Interviewer: The target is a periplasmic mercury ion-binding protein from Alphaproteobacteria, possibly a single domain of it: MAAPQQARIEVSELFCPSCPLIAAQAVKSIDSVEIIEGDYDQDAETIVFLVSFDDAVTNAEEIADAPFEYGYPGRVLEMLTGS

The starting binder is an antibody Fv: VH: QVQLQQSGPELVRPGVSVKISCKGSGHTLTDYDLHWVRQSHVKSLEWIGVIFAEIAWTNYNQRFKGKATMTVDKSSSTAYLELARLTSEDSAIYYCSRGDKETFTLGGYWGQGTTLTVSS VL: DIMLTQSPLSLPVSLGDQASISCRSSQGLLYGGRKALLEWYLQKPGQSPKLLIYKTSNLASGVPDRFSGSGSGTDFILKISRVEAEDLGVYYCFQGNEYPLTFGGGTKLEIK

Co-folded model of the target and the binder:
């Protein structure tokens, strides 16, 4: 409750140079979510976000689904242990 | 209105470093991709790189790796291009430009350019 | 790296002429199987480049409709239906599809 959860979220099909910013906007629109860093791979057309969030407010699957609105599939790669 | 205001011209000796600034106003600079481009008499327009400050990510043209370093200071809404170990071949006009998430990639908005002259 | 080759290097015209400028890419410029992220810029002496066309065929804000862009794959064209004095300068194509981002070498539009 005092310590936020963290997850790695992969967003794919980023077919343009500005697509990582659109994906970031979608992820940040989910309440309590903060992006710590992004690892963009142009050749794979993917970005992996390291995010923090409040698990009382949202969950990693909801965060991963947010970019789908823009046509960018997302998935949870890894949950990071907060304890 | 969106504006990009660059620092003034630089005249420097070979071997030193210089730091060019690009101050954004009328927008939140860190919300956009910011590009640096140089223009020389010999090579015309060359893309140096892009900085995505929001996600702490950069991509440099390989020709400028080790030469150029791009940073952004969010508190002052100012981007910086640092150029190291200058030679006469680095003499050029340096531009910042701002992309847009949904329309143009490179620059609907450009700074006025900063002339760098490297002479012995 | 994607090389963009512009032709001609210099295009002398009379005012009122139609002008066409070609940009050829060393490899296909497709993103998501859709339009290329190809842009056209005009630079007048002593000025920063100015965006004319983005995503191959879209006019930037404030650009007259006598400008048009077209093309696909490797071959792209900028057309000016009736050249005016304010259109003179150097035109550059630019691709945003793949890093490093690259420019064409330029085409100077000038009076005969």
């Amino acid at each position: 409750m005092a310590a936020p959860q963290q997850a790695r979220i992969e967003v794919s099909e980023l077919f343009c140079p500005s697509c990582p910013l659109i994906a970031a906007q979608a992820v940040k629109s989910i309440d309590s979510v903060e992006i710590i860093e992004g690892d963009y791979d142009q050749d794979a057309e993917t970005i992996v976000f390291l995010v923090s969030f409040d698990d009382a407010v949202t969950n990693a699957e909801e965060i991963a689904d947010a970019p789908f609105e823009y046509g960018y599939p997302g998935r949870v790669l890894e949950m990071l242990t907060g304890s | 209105q969106v504006q990009l205001q660059q620092s003034g011209p630089e005249l420097v000796r070979p071997g030193v470093s210089v730091k060019i600034s690009c101050k954004g106003s009328g927008h939140t600079l860190t919300d956009y991709d910011l590009h640096w481009v140089r223009q020389s008499h010999v090579k015309s327009l060359e893309w140096i790189g892009v900085i995505f400050a929001e996600i702490a990510w950069t991509n440099y043209n390989q020709r400028f790796k080790g030469k150029a370093t791009m940073t952004v200071d969010k508190s002052s809404s100012t981007a910086y291009l640092e150029l190291a170990r200058l030679t006469s071949e680095d003499s050029a006009i340096y531009y910042c430009s701002r992309g847009d998430k949904e329309t143009f990639t490179l620059g609907g908005y450009w700074g006025q350019g900063t002339t760098l002259t490297v002479s012995s | 790296d994607i090389m963009l080759t512009q032709s001609p290097l210099s295009l002398p015209v009379s005012l009122g002429d139609q002008a066409s400028i070609s940009c050829r890419s060393s490899q296909g410029l497709l993103y998501g199987g859709r339009k290329a992220l190809l842009e056209w810029y005009l630079q007048k002496p002593g000025q920063s480049p100015k965006l004319l066309i983005y995503k191959t065929s879209n006019l930037a804000s404030g650009v007259p409709d006598r400008f048009s862009g077209s093309g696909s794959g490797t071959d792209f064209i900028l057309k000016i239906s009736r050249v005016e004095a304010e259109d003179l300068g150097v035109y550059y194509c630019f691709q945003g599809n793949e890093y490093p981002l690259t420019f064409g070498g330029g085409t100077k539009l000038e009076i005969k």

Where do they meet?

Designer: All structures and binding effects here are predictions, not laboratory measurements. Numbering is sequential along each chain; H: and L: mark the antibody's heavy and light chains, and unprefixed residues are the target's.

The site spans a loop, a helix and neighbouring strands. H:Phe52 covers Pro17, Pro20 and Leu21, while L:Tyr99 lies against Pro17 and Gln42. H:Glu54 pairs with Lys28, and H:Ile55 and H:Trp57 hydrogen-bond to the backbone at Gly38 and Tyr40, respectively.

Interviewer: Take H:Lys101Leu, L:Leu30Gln and L:Tyr31Asp. The lysine touches Leu21 and Ile22, and its backbone hydrogen-bonds to Ser18. The light-chain residues have no lasting contact.

Designer: The modelled interaction is essentially unchanged, so the start remains the current lead. H:Leu101 keeps the hydrophobic contacts and reaches Gln25, but the Ser18 bond goes. Elsewhere, H:Asp31 pairs with Lys28 and H:Thr105 leaves Pro17. Gains and losses may cancel.

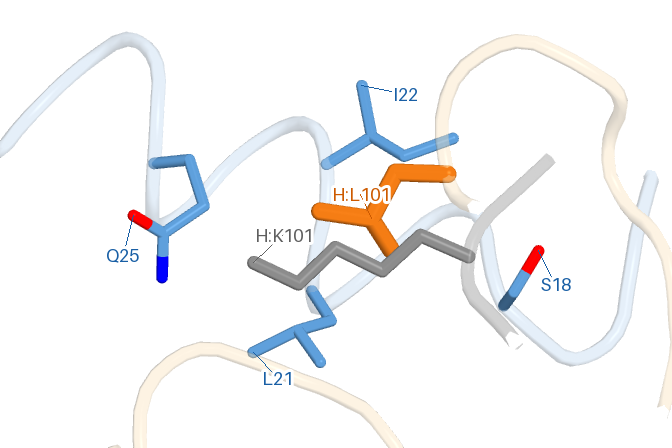
H:Lys101Leu beside Ser18, Leu21, Ile22 and Gln25, with the old side chain gray, the new one orange and target residues blue. Here and below, any dashes link polar atoms that lie close in one sampled model; the discussion ignores those that don't recur across predictions.

Interviewer: What about H:Asp33Pro, L:Tyr99Trp and L:Leu101Ile? The aspartate touches Leu21, the leucine grazes Pro17, and the tyrosine's Gln42 contact includes a backbone hydrogen bond.

Designer: The modelled interface deteriorates. The variant cannot be placed reliably, so its contacts are unknown. Proline may distort its loop, or tryptophan may be too bulky.

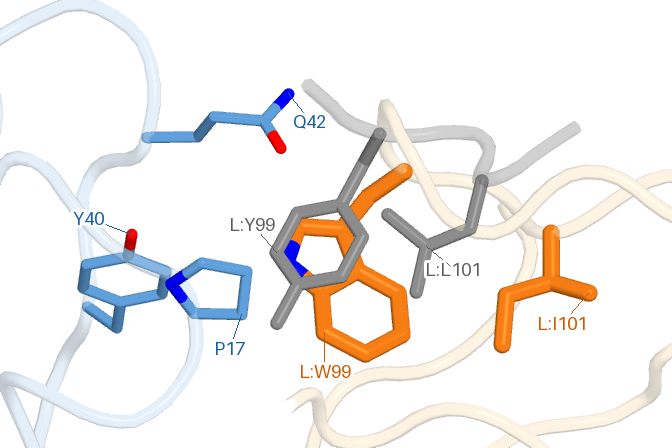
L:Tyr99Trp and L:Leu101Ile with Pro17, Tyr40 and Gln42.

Interviewer: And L:Tyr99Val with H:Tyr32Pro and L:Gly96Asn? The latter two positions only brush Leu21 and Pro17, respectively.

Designer: The modelled interaction gets weaker, again without a trustworthy binding position. Valine lacks the ring's reach, but adding proline or removing glycine could also disturb a loop.

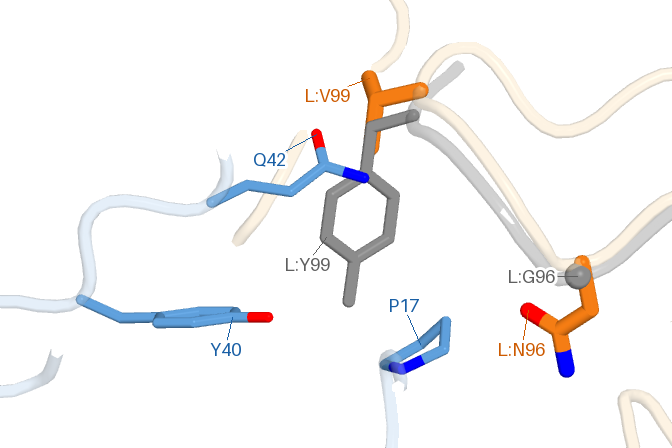
L:Tyr99Val and L:Gly96Asn with Pro17, Tyr40 and Gln42.

Interviewer: Suppose L:Tyr31Asp, at a position without steady contact, accompanies L:Leu37Tyr, where leucine rests against Cys16 and Pro17.

Designer: The modelled interface improves, making this the current lead. L:Tyr37 keeps the same partners and L:Asp31 stays clear. H:Phe104 gains Cys16, the L:Asn97 backbone bonds to Gln42, and H:Thr105 leaves Pro17. A broad ring may cover this loop better, though the mutations share the credit.

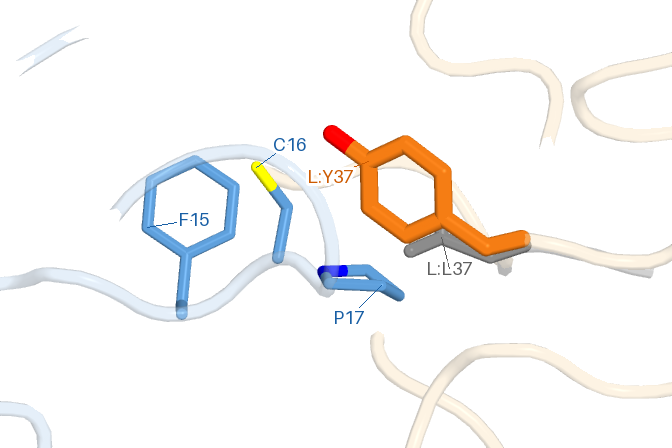
L:Leu37Tyr beside Phe15, Cys16 and Pro17.

Interviewer: How does H:Glu54Leu fare alone? The glutamate lies along Lys28 and forms a salt bridge with it.

Designer: The modelled interaction gets stronger, and the mutation joins the current lead. Leucine touches Leu21, Ala24 and Lys28, while H:Phe104 gains Pro17. Covering the helix's nonpolar face probably outweighs an exposed salt bridge, for which water competes.

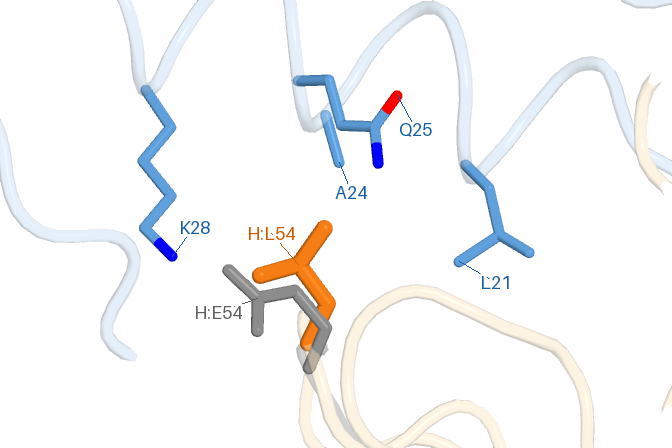
H:Glu54Leu with Leu21, Ala24, Gln25 and Lys28.

Interviewer: Consider H:Tyr32Ile, H:Phe104Asn and L:Tyr99Phe. H:Tyr32 skims Leu21, H:Phe104 covers Cys16, Pro17 and Ser18, and L:Tyr99 now meets Tyr40 and Gln42.

Designer: The modelled interface deteriorates sharply. H:Ile32 still skims Leu21, but H:Asn104 retains only a faint touch on Ser18. L:Phe99 contacts Pro17, Tyr40 and Gln42 without the backbone hydrogen bond. Either the lost ring or the lost bond could be responsible.

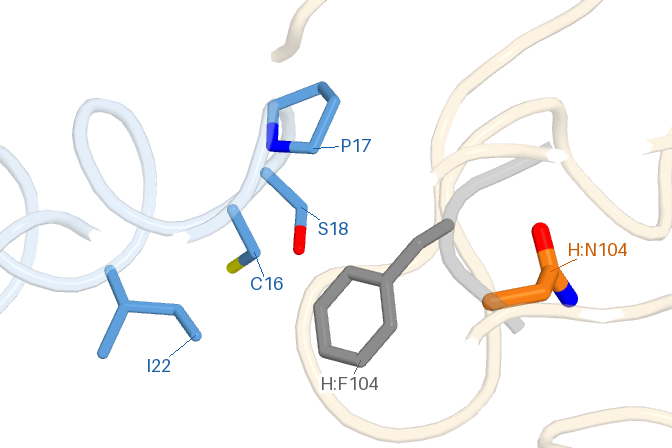
H:Phe104Asn with Cys16, Pro17, Ser18 and Ile22.

Interviewer: What of L:Tyr37Phe and L:Tyr99Arg, changing the rings against Cys16 and Pro17 and against Tyr40 and Gln42?

Designer: The modelled interaction gets much weaker, and the antibody shifts. L:Phe37 moves to Ile22 and Tyr70, L:Arg99 hydrogen-bonds with Pro17 and Ser18, and H:Leu54 loses its helix contacts. The new bonds apparently cannot repay that loss.

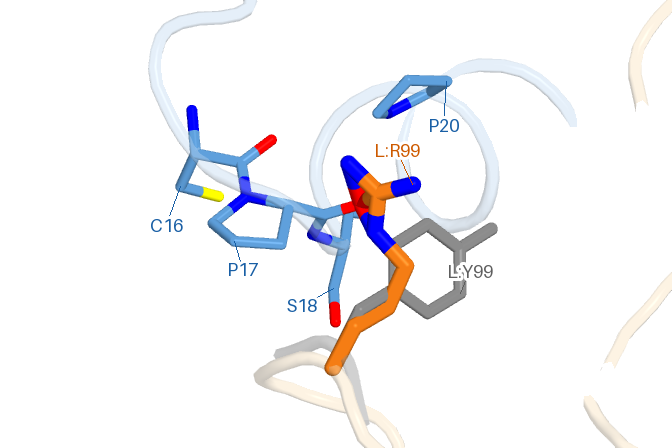
L:Tyr99Arg with Cys16, Pro17, Ser18 and Pro20.

Interviewer: And H:Phe52Leu with L:Arg34Gly? The phenylalanine sits on Pro20 and Leu21; the arginine forms a salt bridge with Glu45.

Designer: Here the modelled interface deteriorates. H:Leu52 keeps only Leu21, the salt bridge disappears, and H:Leu54 and H:Phe104 lose some contact. Either mutation could account for it.

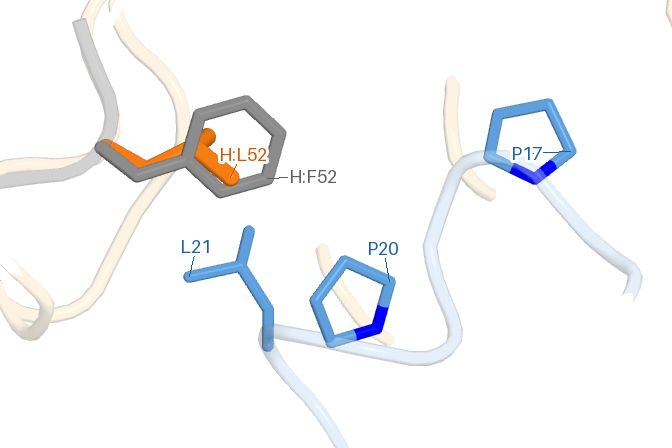
H:Phe52Leu, from the paired variant, with Pro17, Pro20 and Leu21.

Interviewer: Then H:Phe52Leu by itself, at that same Pro20 and Leu21 patch?

Designer: That also makes the modelled interaction weaker. Leucine holds no steady contact, and H:Phe104 loses Pro17. Hydrophobicity alone seems insufficient; the ring's breadth probably matters.

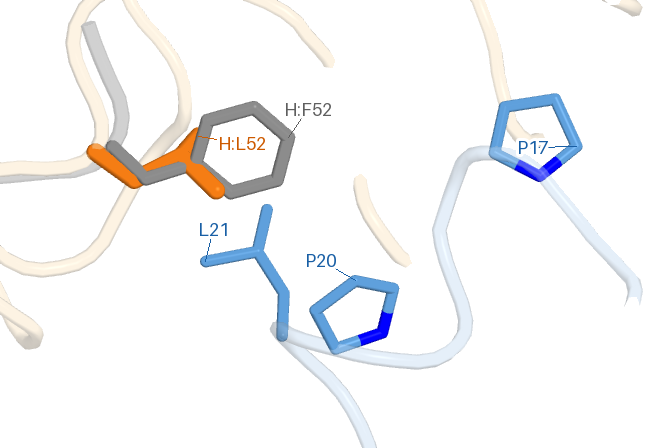
H:Phe52Leu alone, with Pro17, Pro20 and Leu21.

Interviewer: What happens with H:Leu54Ile and L:Tyr99Gly? The leucine spans Leu21, Ala24 and Lys28, and the tyrosine meets Tyr40 and Gln42.

Designer: The modelled interface deteriorates badly as the antibody repositions. H:Ile54 just grazes Ile35, L:Gly99 has no stable partner, and H:Ile55 loses its backbone bond to Gly38. Removing the ring may unseat the binder, though isoleucine's different branching could contribute.

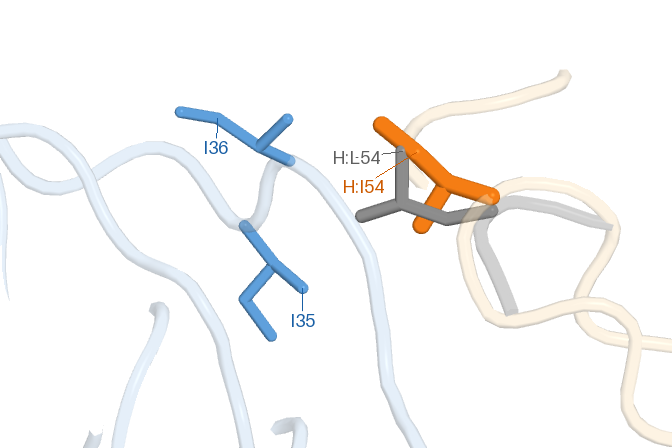
H:Leu54Ile with Ile35 and Ile36.

Interviewer: How about L:Tyr37Phe alone, against Cys16 and Pro17?

Designer: The modelled interaction holds about level, and the current lead keeps tyrosine. Phenylalanine retains both partners and adds Phe15, while H:Phe104 loses Pro17. The hydroxyl looks dispensable, which points to L:Tyr99Arg as the trouble in their earlier pairing.

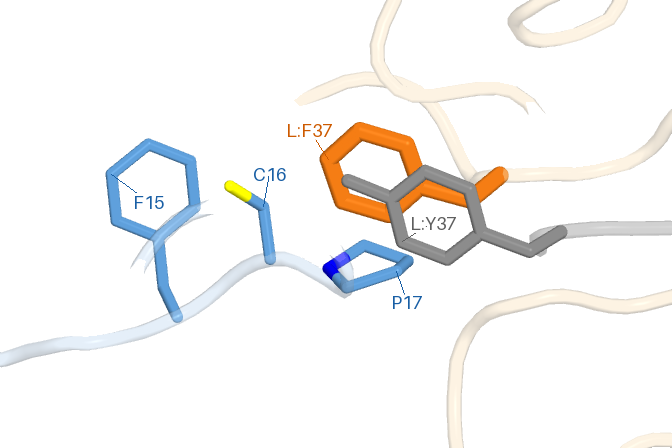
L:Tyr37Phe beside Phe15, Cys16 and Pro17.

Interviewer: And L:Tyr99Asn alone, at the Tyr40 and Gln42 contact?

Designer: The modelled interaction gets far weaker, with no dependable placement. This isolates the position: a small polar side chain fails to replace tyrosine, plausibly because the ring helps seat the antibody.

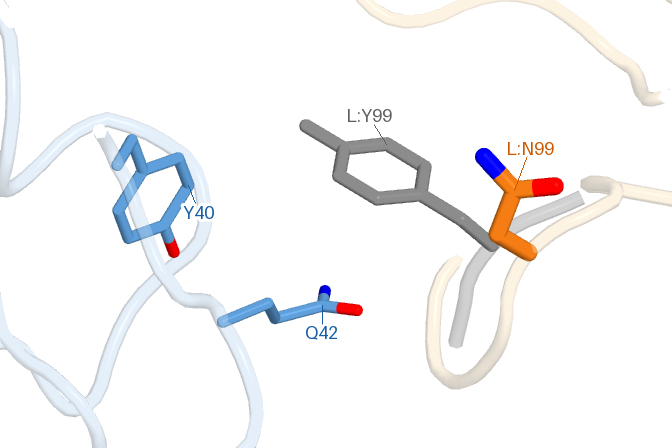
L:Tyr99Asn with Tyr40 and Gln42.

Interviewer: Take L:Tyr99Gln at that spot, plus H:Ile55Glu. The isoleucine touches Ile47 and Phe49 and bonds backbone to backbone with Gly38.

Designer: There is a large deterioration in the modelled interface, and the binding position is uncertain. Burying a charge among those hydrophobic residues would be costly, but losing the tyrosine might suffice.

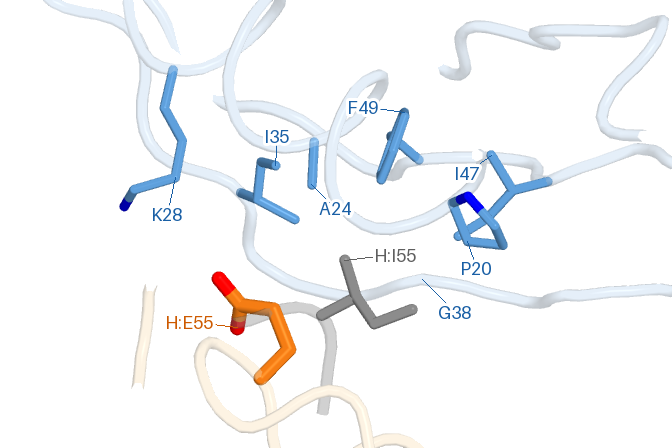
H:Ile55Glu with Ala24, Gly38, Ile47 and Phe49.

Interviewer: What about H:Asp33Tyr, H:Phe104His and L:Gly32Arg? The aspartate touches Leu21, the phenylalanine covers Cys16 through Ser18, and the glycine has no regular partner.

Designer: The modelled interaction gets much stronger, and this becomes the current lead, in a shifted position. H:Tyr33 keeps Leu21 and hydrogen-bonds to the Pro17 backbone. H:His104 contacts Leu21 and Ile22 and bonds to Gln25. L:Arg32 lies against Phe15 and forms a salt bridge with Glu45.

Meanwhile, H:Asp31 pairs with Lys28, H:Phe52 trades Pro20 for Ala24, and H:Leu54 moves to Ile35. Each new side chain combines surface coverage with a polar bond, which may explain the gain, though none is isolated.

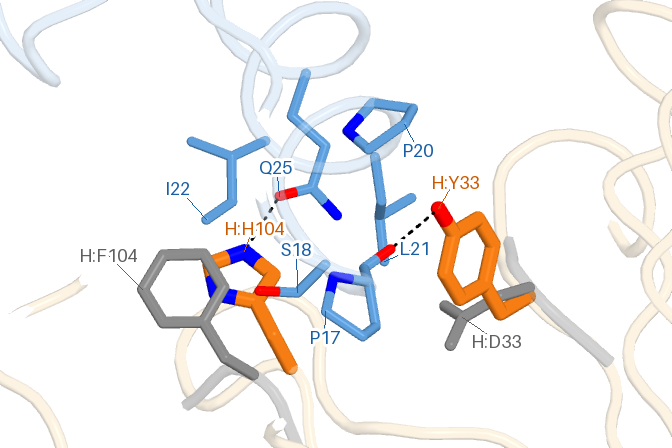
H:Phe104His and H:Asp33Tyr with Pro17, Leu21, Ile22 and Gln25.

Interviewer: With that ring now on Leu21 and Ala24, what does H:Phe52Leu do?

Designer: The modelled interface deteriorates markedly. Leucine keeps only Leu21, and H:His104 loses Leu21 and its Gln25 bond. Smaller gains nearby do not compensate. The ring seems to support its neighbours in this arrangement too.

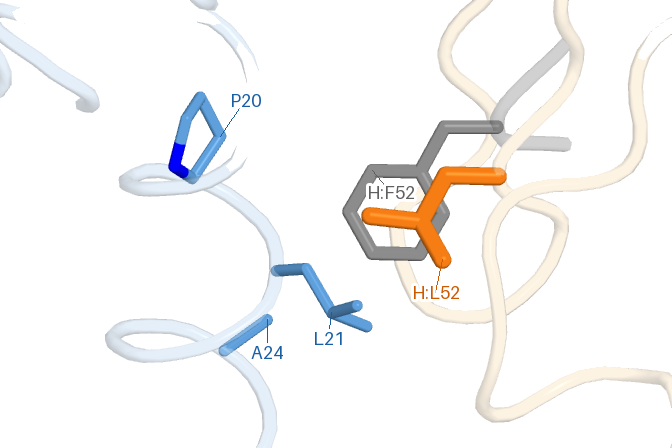
H:Phe52Leu with Pro20, Leu21 and Ala24.

Interviewer: And H:Phe52Ser there, with H:Tyr32Phe and L:Arg32Asn? The tyrosine brushes Leu21 and Gln25, and the arginine engages Phe15 and Glu45.

Designer: The modelled interaction gets weaker and the antibody moves. H:Ser52 only skims Leu21, H:Phe32 skims Gln25, and L:Asn32 loses both partners. H:Tyr33 also loses its Pro17 bond. Shorter side chains probably cannot span these gaps, but the contacts do not explain why the decline is milder than with H:Phe52Leu alone.

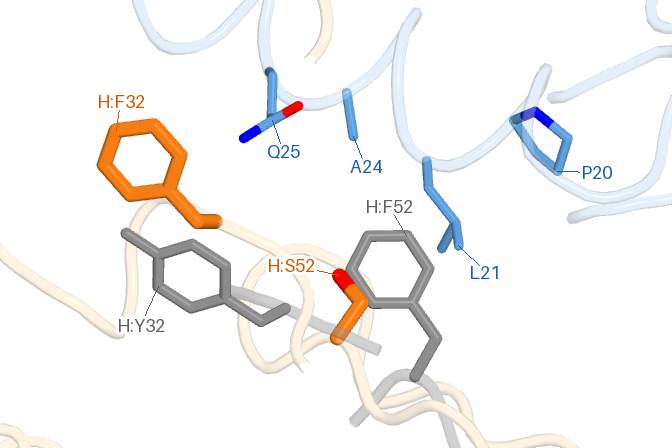
H:Phe52Ser and H:Tyr32Phe with Pro20, Leu21, Ala24 and Gln25.

Interviewer: Which design comes out best overall?

Designer: The one carrying H:Asp33Tyr, H:Glu54Leu, H:Phe104His, L:Tyr31Asp, L:Gly32Arg and L:Leu37Tyr. Its interface is confidently predicted, and its modelled interaction is far stronger than the start's.

Its sequence is: VH: QVQLQQSGPELVRPGVSVKISCKGSGHTLTDYYLHWVRQSHVKSLEWIGVIFALIAWTNYNQRFKGKATMTVDKSSSTAYLELARLTSEDSAIYYCSRGDKETHTLGGYWGQGTTLTVSS VL: DIMLTQSPLSLPVSLGDQASISCRSSQGLLDRGRKAYLEWYLQKPGQSPKLLIYKTSNLASGVPDRFSGSGSGTDFILKISRVEAEDLGVYYCFQGNEYPLTFGGGTKLEIK

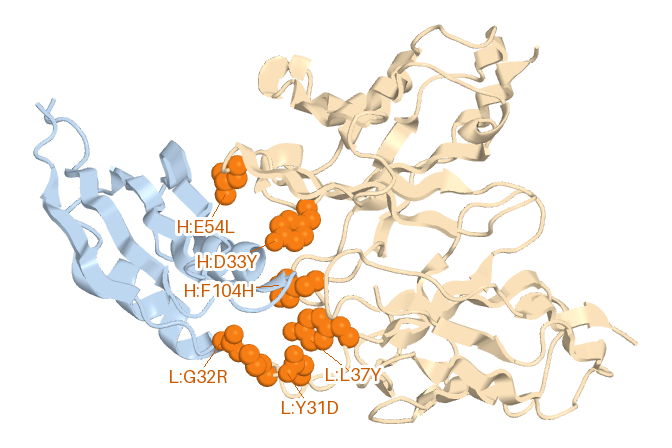
The final complex, with the target pale blue, the binder pale orange and side chains that differ from the start as orange spheres.

Interviewer: So what does this target want from a binder?

Designer: The predictions favor rings around Pro17 and Leu21. Keep H:Phe52 on the helix, and keep L:Tyr99, which ends up against Pro17 and hydrogen-bonded to its backbone. H:Tyr33 and H:His104, rings that can also hydrogen-bond, are favored as a set with L:Arg32.

Along the strands, the best model places hydrophobic side chains: H:Leu54 at Ile35, H:Ile55 at Gly38 and H:Trp57 at Tyr40. Its salt bridges join H:Asp31 to Lys28 and L:Arg32 to Glu45.

The predictions argue against shrinking H:Phe52 or replacing L:Tyr99, although most replacements of that tyrosine come with other mutations. They also caution against keeping a charge just for its salt bridge where, as with H:Glu54, a nonpolar side chain can cover more of the target.